The target is the ArnR1-like winged helix-turn-helix domain-containing protein of Clostridium homopropionicum.

Target sequence: MVTELFLNEIYNRISYLAYLYENRTSSINYDKNRISVFNFNLLIKKGYIEVYEDNENKLVTITEKGIEFILSHIEDFKKVS

Starting nanobody, numbered sequentially like the target: QVQLVESGGGSVQAGGSLRLSCAASGYTFSIPLMGWFRQAPGKEREGVAALRTDDGTTYYADSVKGRFTVSLDNAKNTVYLQMNSLKPEDTALYYCAALADDDDDSDDLILTLYWGQGTQVTVSA

Structure prediction before any mutation:
Amino acid sequence: MVTELFLNEIYNRISYLAYLYENRTSSINYDKNRISVFNFNLLIKKGYIEVYEDNENKLVTITEKGIEFILSHIEDFKKVS
Amino acid sequence: QVQLVESGGGSVQAGGSLRLSCAASGYTFSIPLMGWFRQAPGKEREGVAALRTDDGTTYYADSVKGRFTVSLDNAKNTVYLQMNSLKPEDTALYYCAALADDDDDSDDLILTLYWGQGTQVTVSA
Repeated sequence: MVTELFLNEIYNRISYLAYLYENRTSSINYDKNRISVFNFNLLIKKGYIEVYEDNENKLVTITEKGIEFILSHIEDFKKVS
Repeated sequence: QVQLVESGGGSVQAGGSLRLSCAASGYTFSIPLMGWFRQAPGKEREGVAALRTDDGTTYYADSVKGRFTVSLDNAKNTVYLQMNSLKPEDTALYYCAALADDDDDSDDLILTLYWGQGTQVTVSA
């Protein structure tokens, strides 16, 4: 639904960054179902994530800036779960 | 701040057509998603159509698919809603909506939702 599209897009950047933080010790391929191309490229541009590409992989790693962002806001996330 | 100005509303007979416009202005770095919502009296506001500004992907509510077309003029930051084969149940106040980056929200990562004031569409039987 269009309404759900708007709601999901509002939080898409922060929810994706939190997902990468929770999985920061794992190899994560880019998944277009988890984040829009626009938001993904924005996180790269702002320095929150890095991308390593080889032949058929597009691996995504949260940066130190991204980790610091999540940790500084962790108080705000305690009540979500 | 982003401002959205709708135009093109009016009254038509069933089966008729209208074209709504929404011009976005203000200081912004990007508007990744734009779209249209509507609200009929006594009903909740519902999403009608949306468009991603980076690749042009469009989305529609089932009730308007095949009758409504959303489009974008990037040069004018203006989104359009072409409404064909209008029905009385399309009668509503139509709102433009935009999700935009603010200059001052670099450490918040949450997009800001902006609304227009609405334009009335009335479809008579």

All structures and binding outcomes here were predicted from modelled interfaces, not measured.

## Mutant 1: Asp101Tyr/Asp107Phe/Ile110Trp

In the binder's CDR3, Asp101 formed a salt bridge with target Arg13, Asp107 grazed Tyr48 and Phe69, and Ile110 rested on Tyr11. Computed binding fell sharply, leaving no reliable pose. Added bulk or the lost charges could have been responsible.

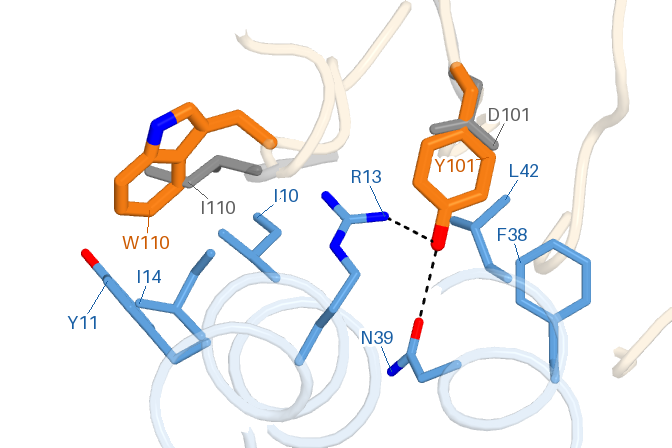
Ile110Trp and Asp101Tyr near Tyr11 and Arg13, with old side chains gray, new ones orange and target residues blue. Dashes in these pictures mark polar contacts in a single prediction; the text counts only contacts that most of the models share.

## Mutant 2: Ala50Lys

Ala50, in CDR2, lightly touched target Val2, Leu5 and Phe6. The swap was predicted to impair binding severely. No convincing complex emerged, probably because a long, charged side chain did not fit this hydrophobic patch.

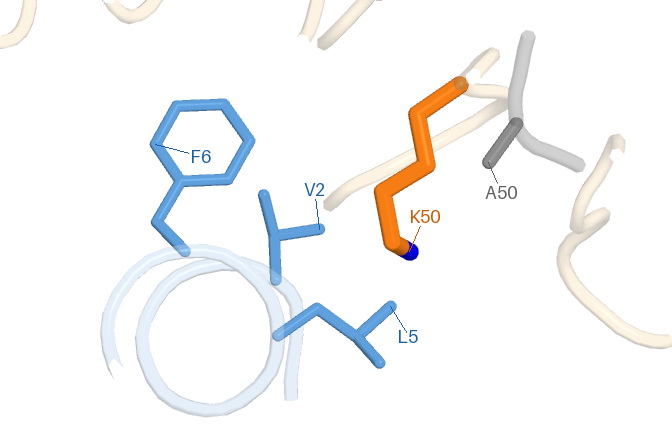
Ala50Lys beside target Val2, Leu5 and Phe6.

## Mutant 3: Leu33Asp

CDR1's Leu33 lay against Leu5, Phe6 and Glu9 on a target helix. Computed binding dropped steeply, and the pose became uncertain. Aspartate likely sacrificed hydrophobic packing while bringing negative charge close to Glu9.

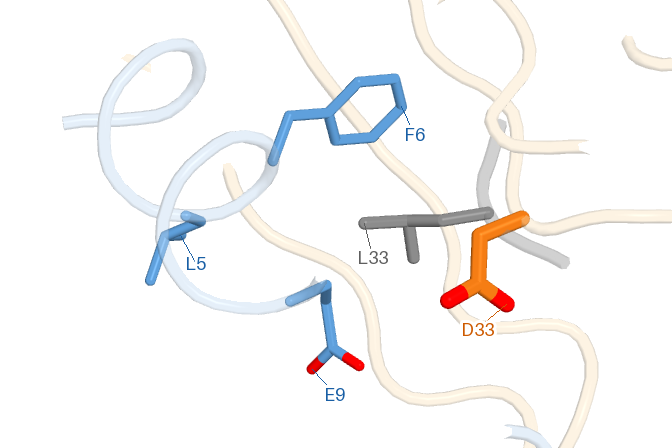
Leu33Asp with target Leu5, Phe6 and Glu9.

## Mutant 4: Pro32Asp

Pro32, also in CDR1, leaned on target Phe38. The swap was predicted to improve binding, and this became the working design. Asp32 kept the Phe38 contact and formed a salt bridge with Arg13, which apparently helped offset its closeness to the like-charged Glu9. Binder Asp54 gained a hydrogen bond to the target's Val37 backbone, while binder Asp101 left Arg13 for Leu42, Lys45 and Lys46.

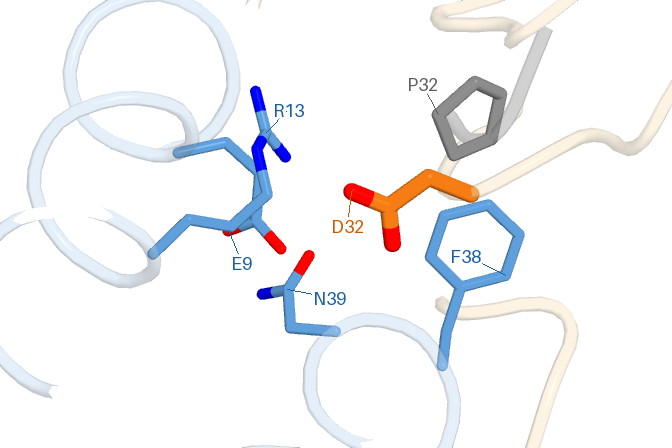
Pro32Asp among target Glu9, Arg13, Phe38 and Asn39.

## Mutant 5: Ser30Gly

Ser30 of CDR1 now only brushed target Phe38. With glycine, computed binding went down. The faint contact persisted and binder Phe29 settled against Leu42 and Lys45, but binder Asp101 lost its Lys45 bridge. A more flexible loop may have shifted these contacts.

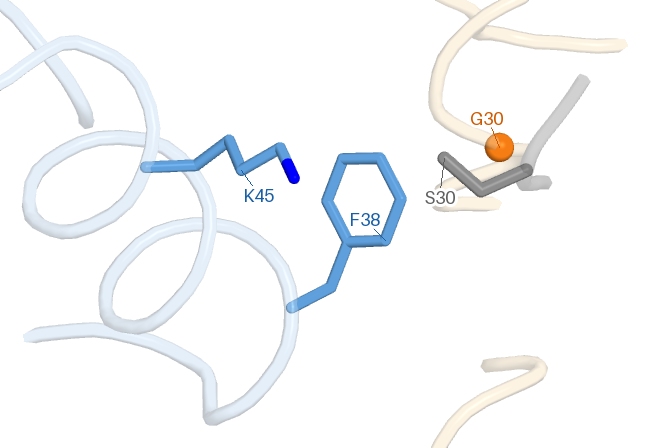
Ser30Gly near target Phe38 and Lys45.

## Mutant 6: Ser30Tyr/Asp101Glu/Leu111Tyr

Ser30 skimmed target Phe38. In CDR3, Asp101 touched Leu42 and paired with Lys45 and Lys46, while Leu111 lay against Arg13, Phe38 and Leu42. Predicted binding was far weaker, with no dependable pose. All three side chains grew, so crowding was plausible, but no single swap could be blamed.

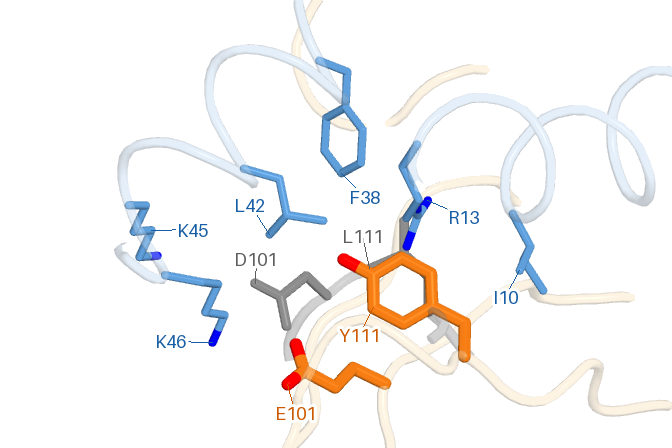
Leu111Tyr and Asp101Glu near target Arg13, Phe38, Leu42, Lys45 and Lys46.

## Mutant 7: Asp32Lys

Binder Asp32 sat against target Glu9 and Phe38 and bridged to Arg13. Reversing its charge was predicted to impair binding greatly. Lys32 kept only Phe38, and binder Asp54 lost its backbone hydrogen bonds to the target. Lysine found no pairing with Glu9, suggesting that Arg13 mattered more to the charge preference here.

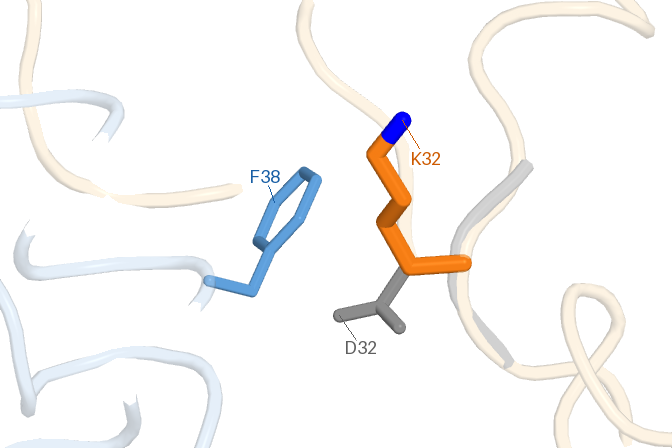
Asp32Lys by target Phe38, with the old binder overlaid on the new pose.

## Mutant 8: Arg52Asp

From CDR2, Arg52 made a salt bridge with target Glu9. Computed binding went down by a wide margin. Asp52 held no lasting contact, and the hydrogen bond from the binder's Gly47 backbone to Thr3 disappeared. An attraction to Glu9 had probably become a repulsion.

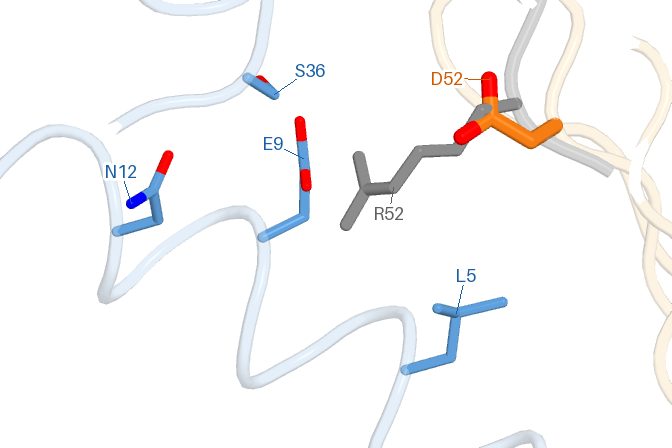
Arg52Asp near target Leu5, Glu9, Asn12 and Ser36.

## Mutant 9: Asp32Asn/Arg52Asn/Thr57Arg

Asp32 and Arg52 bridged to target Arg13 and Glu9 respectively, while CDR2's Thr57 had no stable partner. The combination was predicted to impair binding heavily. Asn32 hydrogen-bonded to Glu9 and Arg13, Asn52 hardly reached Glu9, and Arg57 found no partner. Neutral amides seemed poor substitutes for the two salt bridges, though the swaps were not separated.

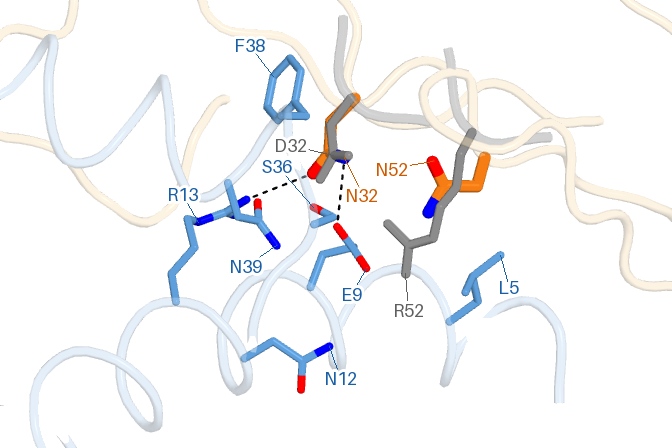
Asp32Asn and Arg52Asn around target Glu9, Arg13 and Phe38.

## Mutant 10: Ile31Leu/Ala50Leu/Leu109Val

CDR1's Ile31 grazed target Phe38, and Ala50 rested on Phe6. CDR3's Leu109 nestled against Leu43, Tyr48 and Phe69, with a backbone hydrogen bond to Arg13. Computed binding plunged, and no trustworthy pose remained. Leucine may have overfilled position 50, or valine fallen short at 109.

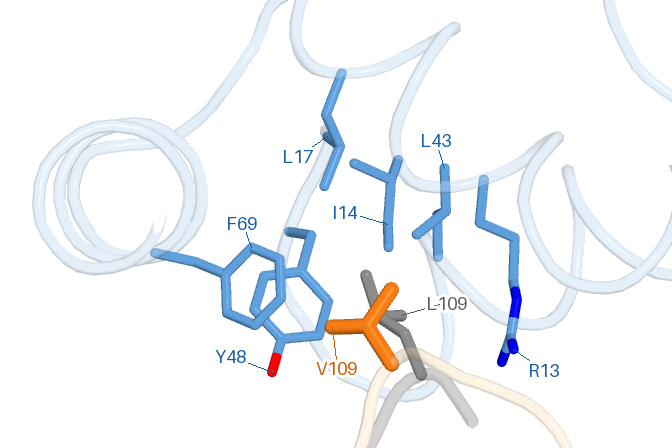
Leu109Val facing target Arg13, Leu43, Tyr48 and Phe69.

## Mutant 11: Asp101Tyr

Binder Asp101 touched target Leu42 and paired with Lys45 and Lys46. On its own, this swap was predicted to impair binding. Tyr101 lay against Leu42 and Lys46 but could not form salt bridges, and binder Asp32 lost its bridge to Arg13. Aromatic packing apparently did not repay the missing charge.

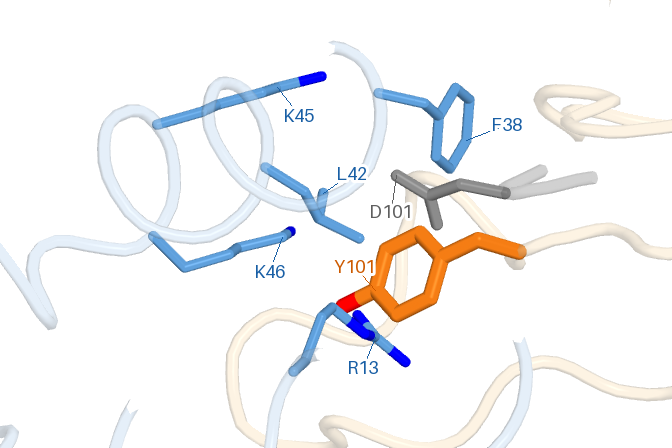
Asp101Tyr beside target Leu42, Lys45 and Lys46.

## Mutant 12: Leu33Pro

Binder Leu33 still covered target Leu5, Phe6 and Glu9. Proline sent computed binding far down and left the pose unresolved. It may have distorted the backbone, and like aspartate it lacked leucine's hydrophobic reach.

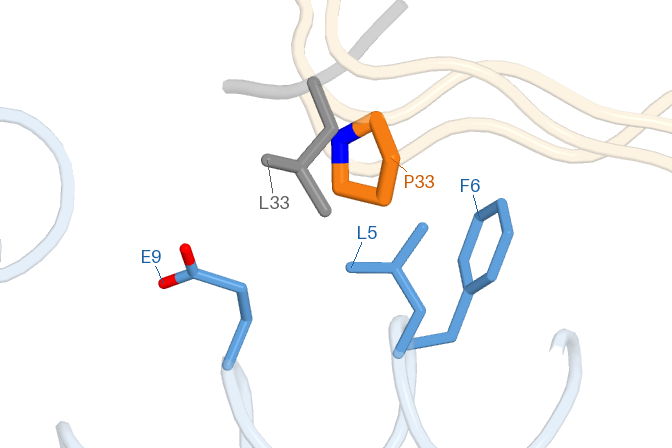
Leu33Pro at target Leu5, Phe6 and Glu9.

## Mutant 13: Ile110Thr

In the working design, CDR3's Ile110 rested on target Ile10. Computed binding went up, and the swap was carried forward. Thr110 only brushed Ile10, so the contacts did not explain the gain. A smaller, polar side chain may simply have suited this spot.

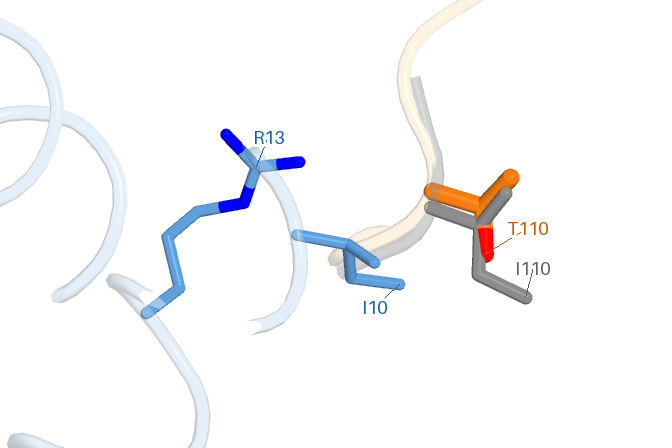
Ile110Thr near target Ile10 and Arg13.

## Mutant 14: Gly35Asp

Gly35, at the end of CDR1, made slight contact with target Phe6. Aspartate was predicted to impair binding badly. It pressed on Val2 and Phe6, while binder Ala50 and Ala97 lost Phe6 and binder Gly47 lost Thr3. Glycine had probably been leaving room for the target's ring.

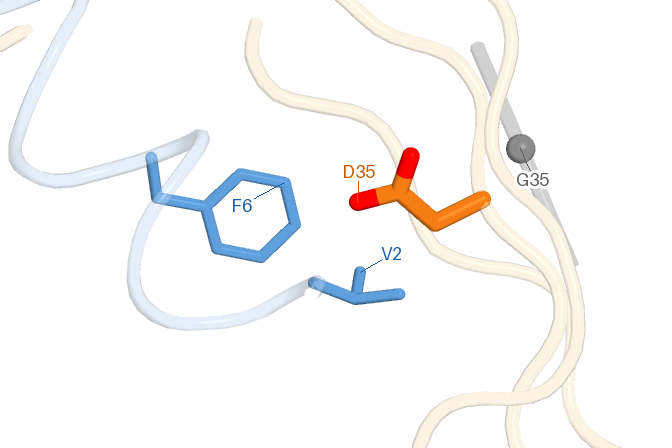
Gly35Asp against target Val2 and Phe6.

## Mutant 15: Ala50Pro

Binder Ala50 sat against target Phe6. Computed binding declined steeply with proline. Pro50 touched Val2 and Leu5 instead, and binder Gly47 again lost its hydrogen bond to Thr3. Taken with the lysine result, this suggested a tight site suited to a small residue and an undistorted backbone.

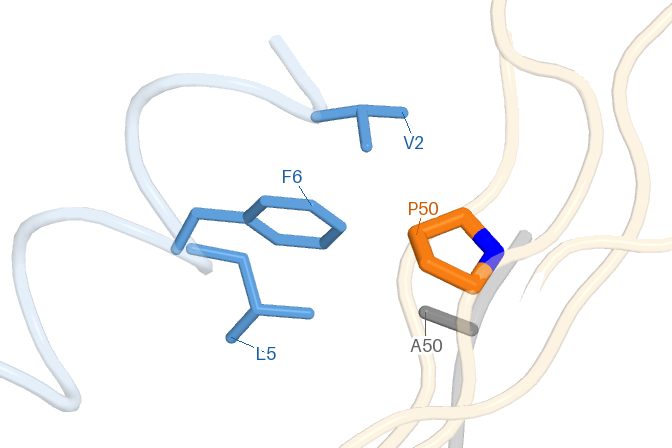
Ala50Pro among target Val2, Leu5 and Phe6.

## Mutant 16: Asp108Trp

CDR3's Asp108 lay against target Lys46 and formed a salt bridge with Lys65. The swap was predicted to impair binding considerably. Trp108 merely grazed His73, and binder Asp32 lost its Arg13 bridge. The ring seemed to offer little in place of an acid between two lysines.

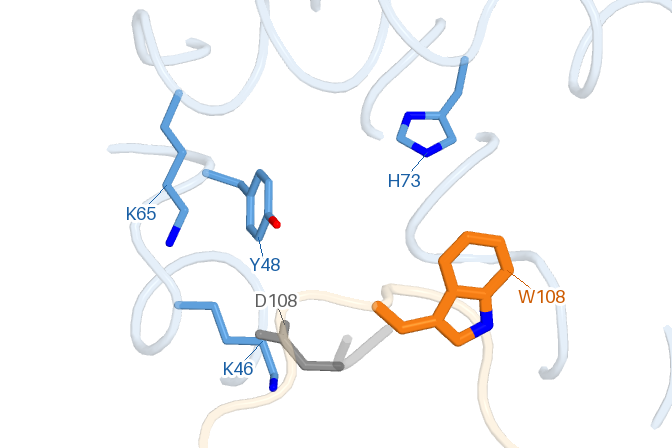
Asp108Trp near target Lys46, Tyr48, Lys65 and His73.

## Mutant 17: Phe29Ser/Ser30Gly/Thr57Arg

CDR1's Phe29 and CDR2's Thr57 had no lasting contacts, while Ser30 now rested on target Phe38. Computed binding rose, and all three swaps entered the working design. Ser29 and Gly30 skimmed Phe38, and Arg57 hydrogen-bonded to target Asn33 and the backbone of target Lys32, despite that lysine's like charge. Binder Asp32 traded its Arg13 bridge for hydrogen bonds to Ser36 and Asn39.

The new bonds plausibly helped, but no swap could take the credit alone. Ser30Gly by itself had lowered predicted binding, and Arg57 had found no partner in mutant 9, so context appeared to matter.

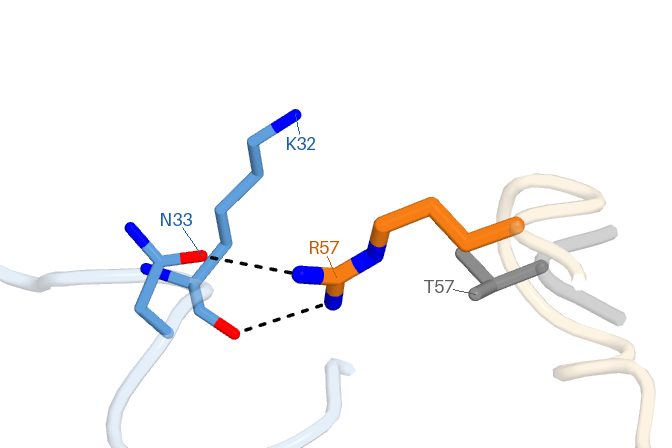
Thr57Arg beside target Lys32 and Asn33.

## Mutant 18: Arg57Tyr/Asp107Met/Leu111Glu

Arg57 bonded to target Lys32 and Asn33, and Asp107 brushed Tyr48 and Phe69. Leu111 lay on Arg13 and shared a backbone hydrogen bond with Ile10. Together the swaps were predicted to impair binding drastically. None of the new residues held a contact, and binder Asp32 lost Ser36 and Asn39. Giving up anchors in both CDR2 and CDR3 probably unseated the binder.

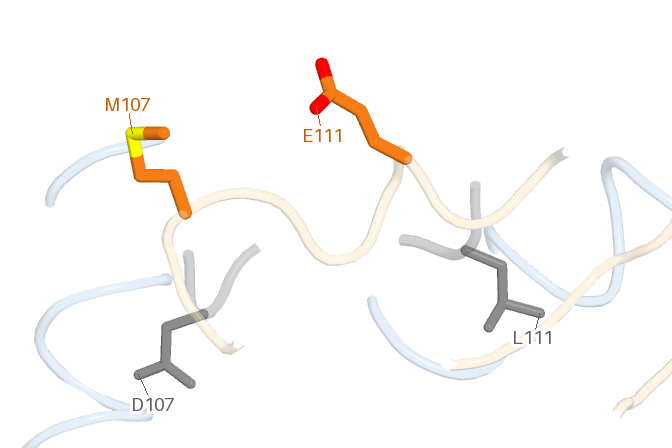
Leu111Glu and Asp107Met, with the old binder overlaid on the new pose and no target residue near enough to draw.

## What the predictions favor

Mutant 17 was the best design overall, carrying Phe29Ser/Ser30Gly/Pro32Asp/Thr57Arg/Ile110Thr. Its modelled interface was confident, and its predicted binding was far better than the starting nanobody's.

Final sequence: QVQLVESGGGSVQAGGSLRLSCAASGYTSGIDLMGWFRQAPGKEREGVAALRTDDGRTYYADSVKGRFTVSLDNAKNTVYLQMNSLKPEDTALYYCAALADDDDDSDDLTLTLYWGQGTQVTVSA

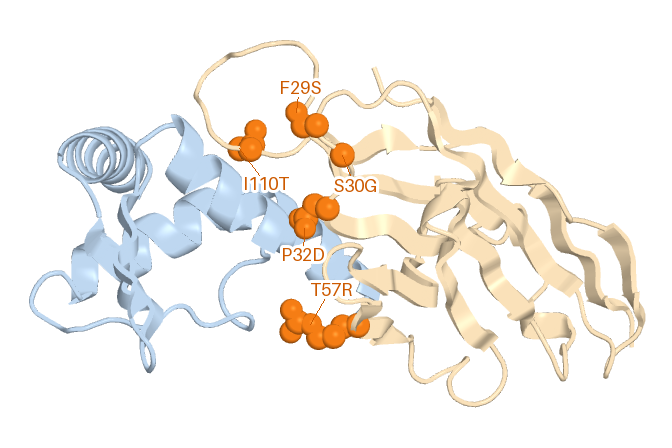
The final complex, with the target pale blue, the binder pale orange and the changed side chains as orange spheres.

The predictions favored a close hydrophobic fit around target Leu5 and Phe6, supplied by binder Leu33, Phe37, Tyr59, Ala97, Leu99 and Leu113, with small residues at 35 and 50. In CDR3, Leu109 covered target Leu43, Tyr48 and Phe69, and Leu111 lay along Ile10 and Arg13, although both leucines were only changed alongside other swaps. Threonine was preferred to isoleucine at 110.

Around this core, the models favored matched polar partners: binder Arg52 for target Glu9, Asp32 for Ser36 and Asn39, and Asp54 and Arg57 for the loop and helix start spanning target Lys32 to Val37. CDR3's acids served the target's basic residues, with Asp101 finally pairing with Arg13 and Asp105 with Lys46.

The changes to avoid, on these predictions, were charge or proline at binder positions 33 and 50, aspartate at 35, charge reversal at 32 or 52, and aromatic rings in place of the acids at 101 and 108.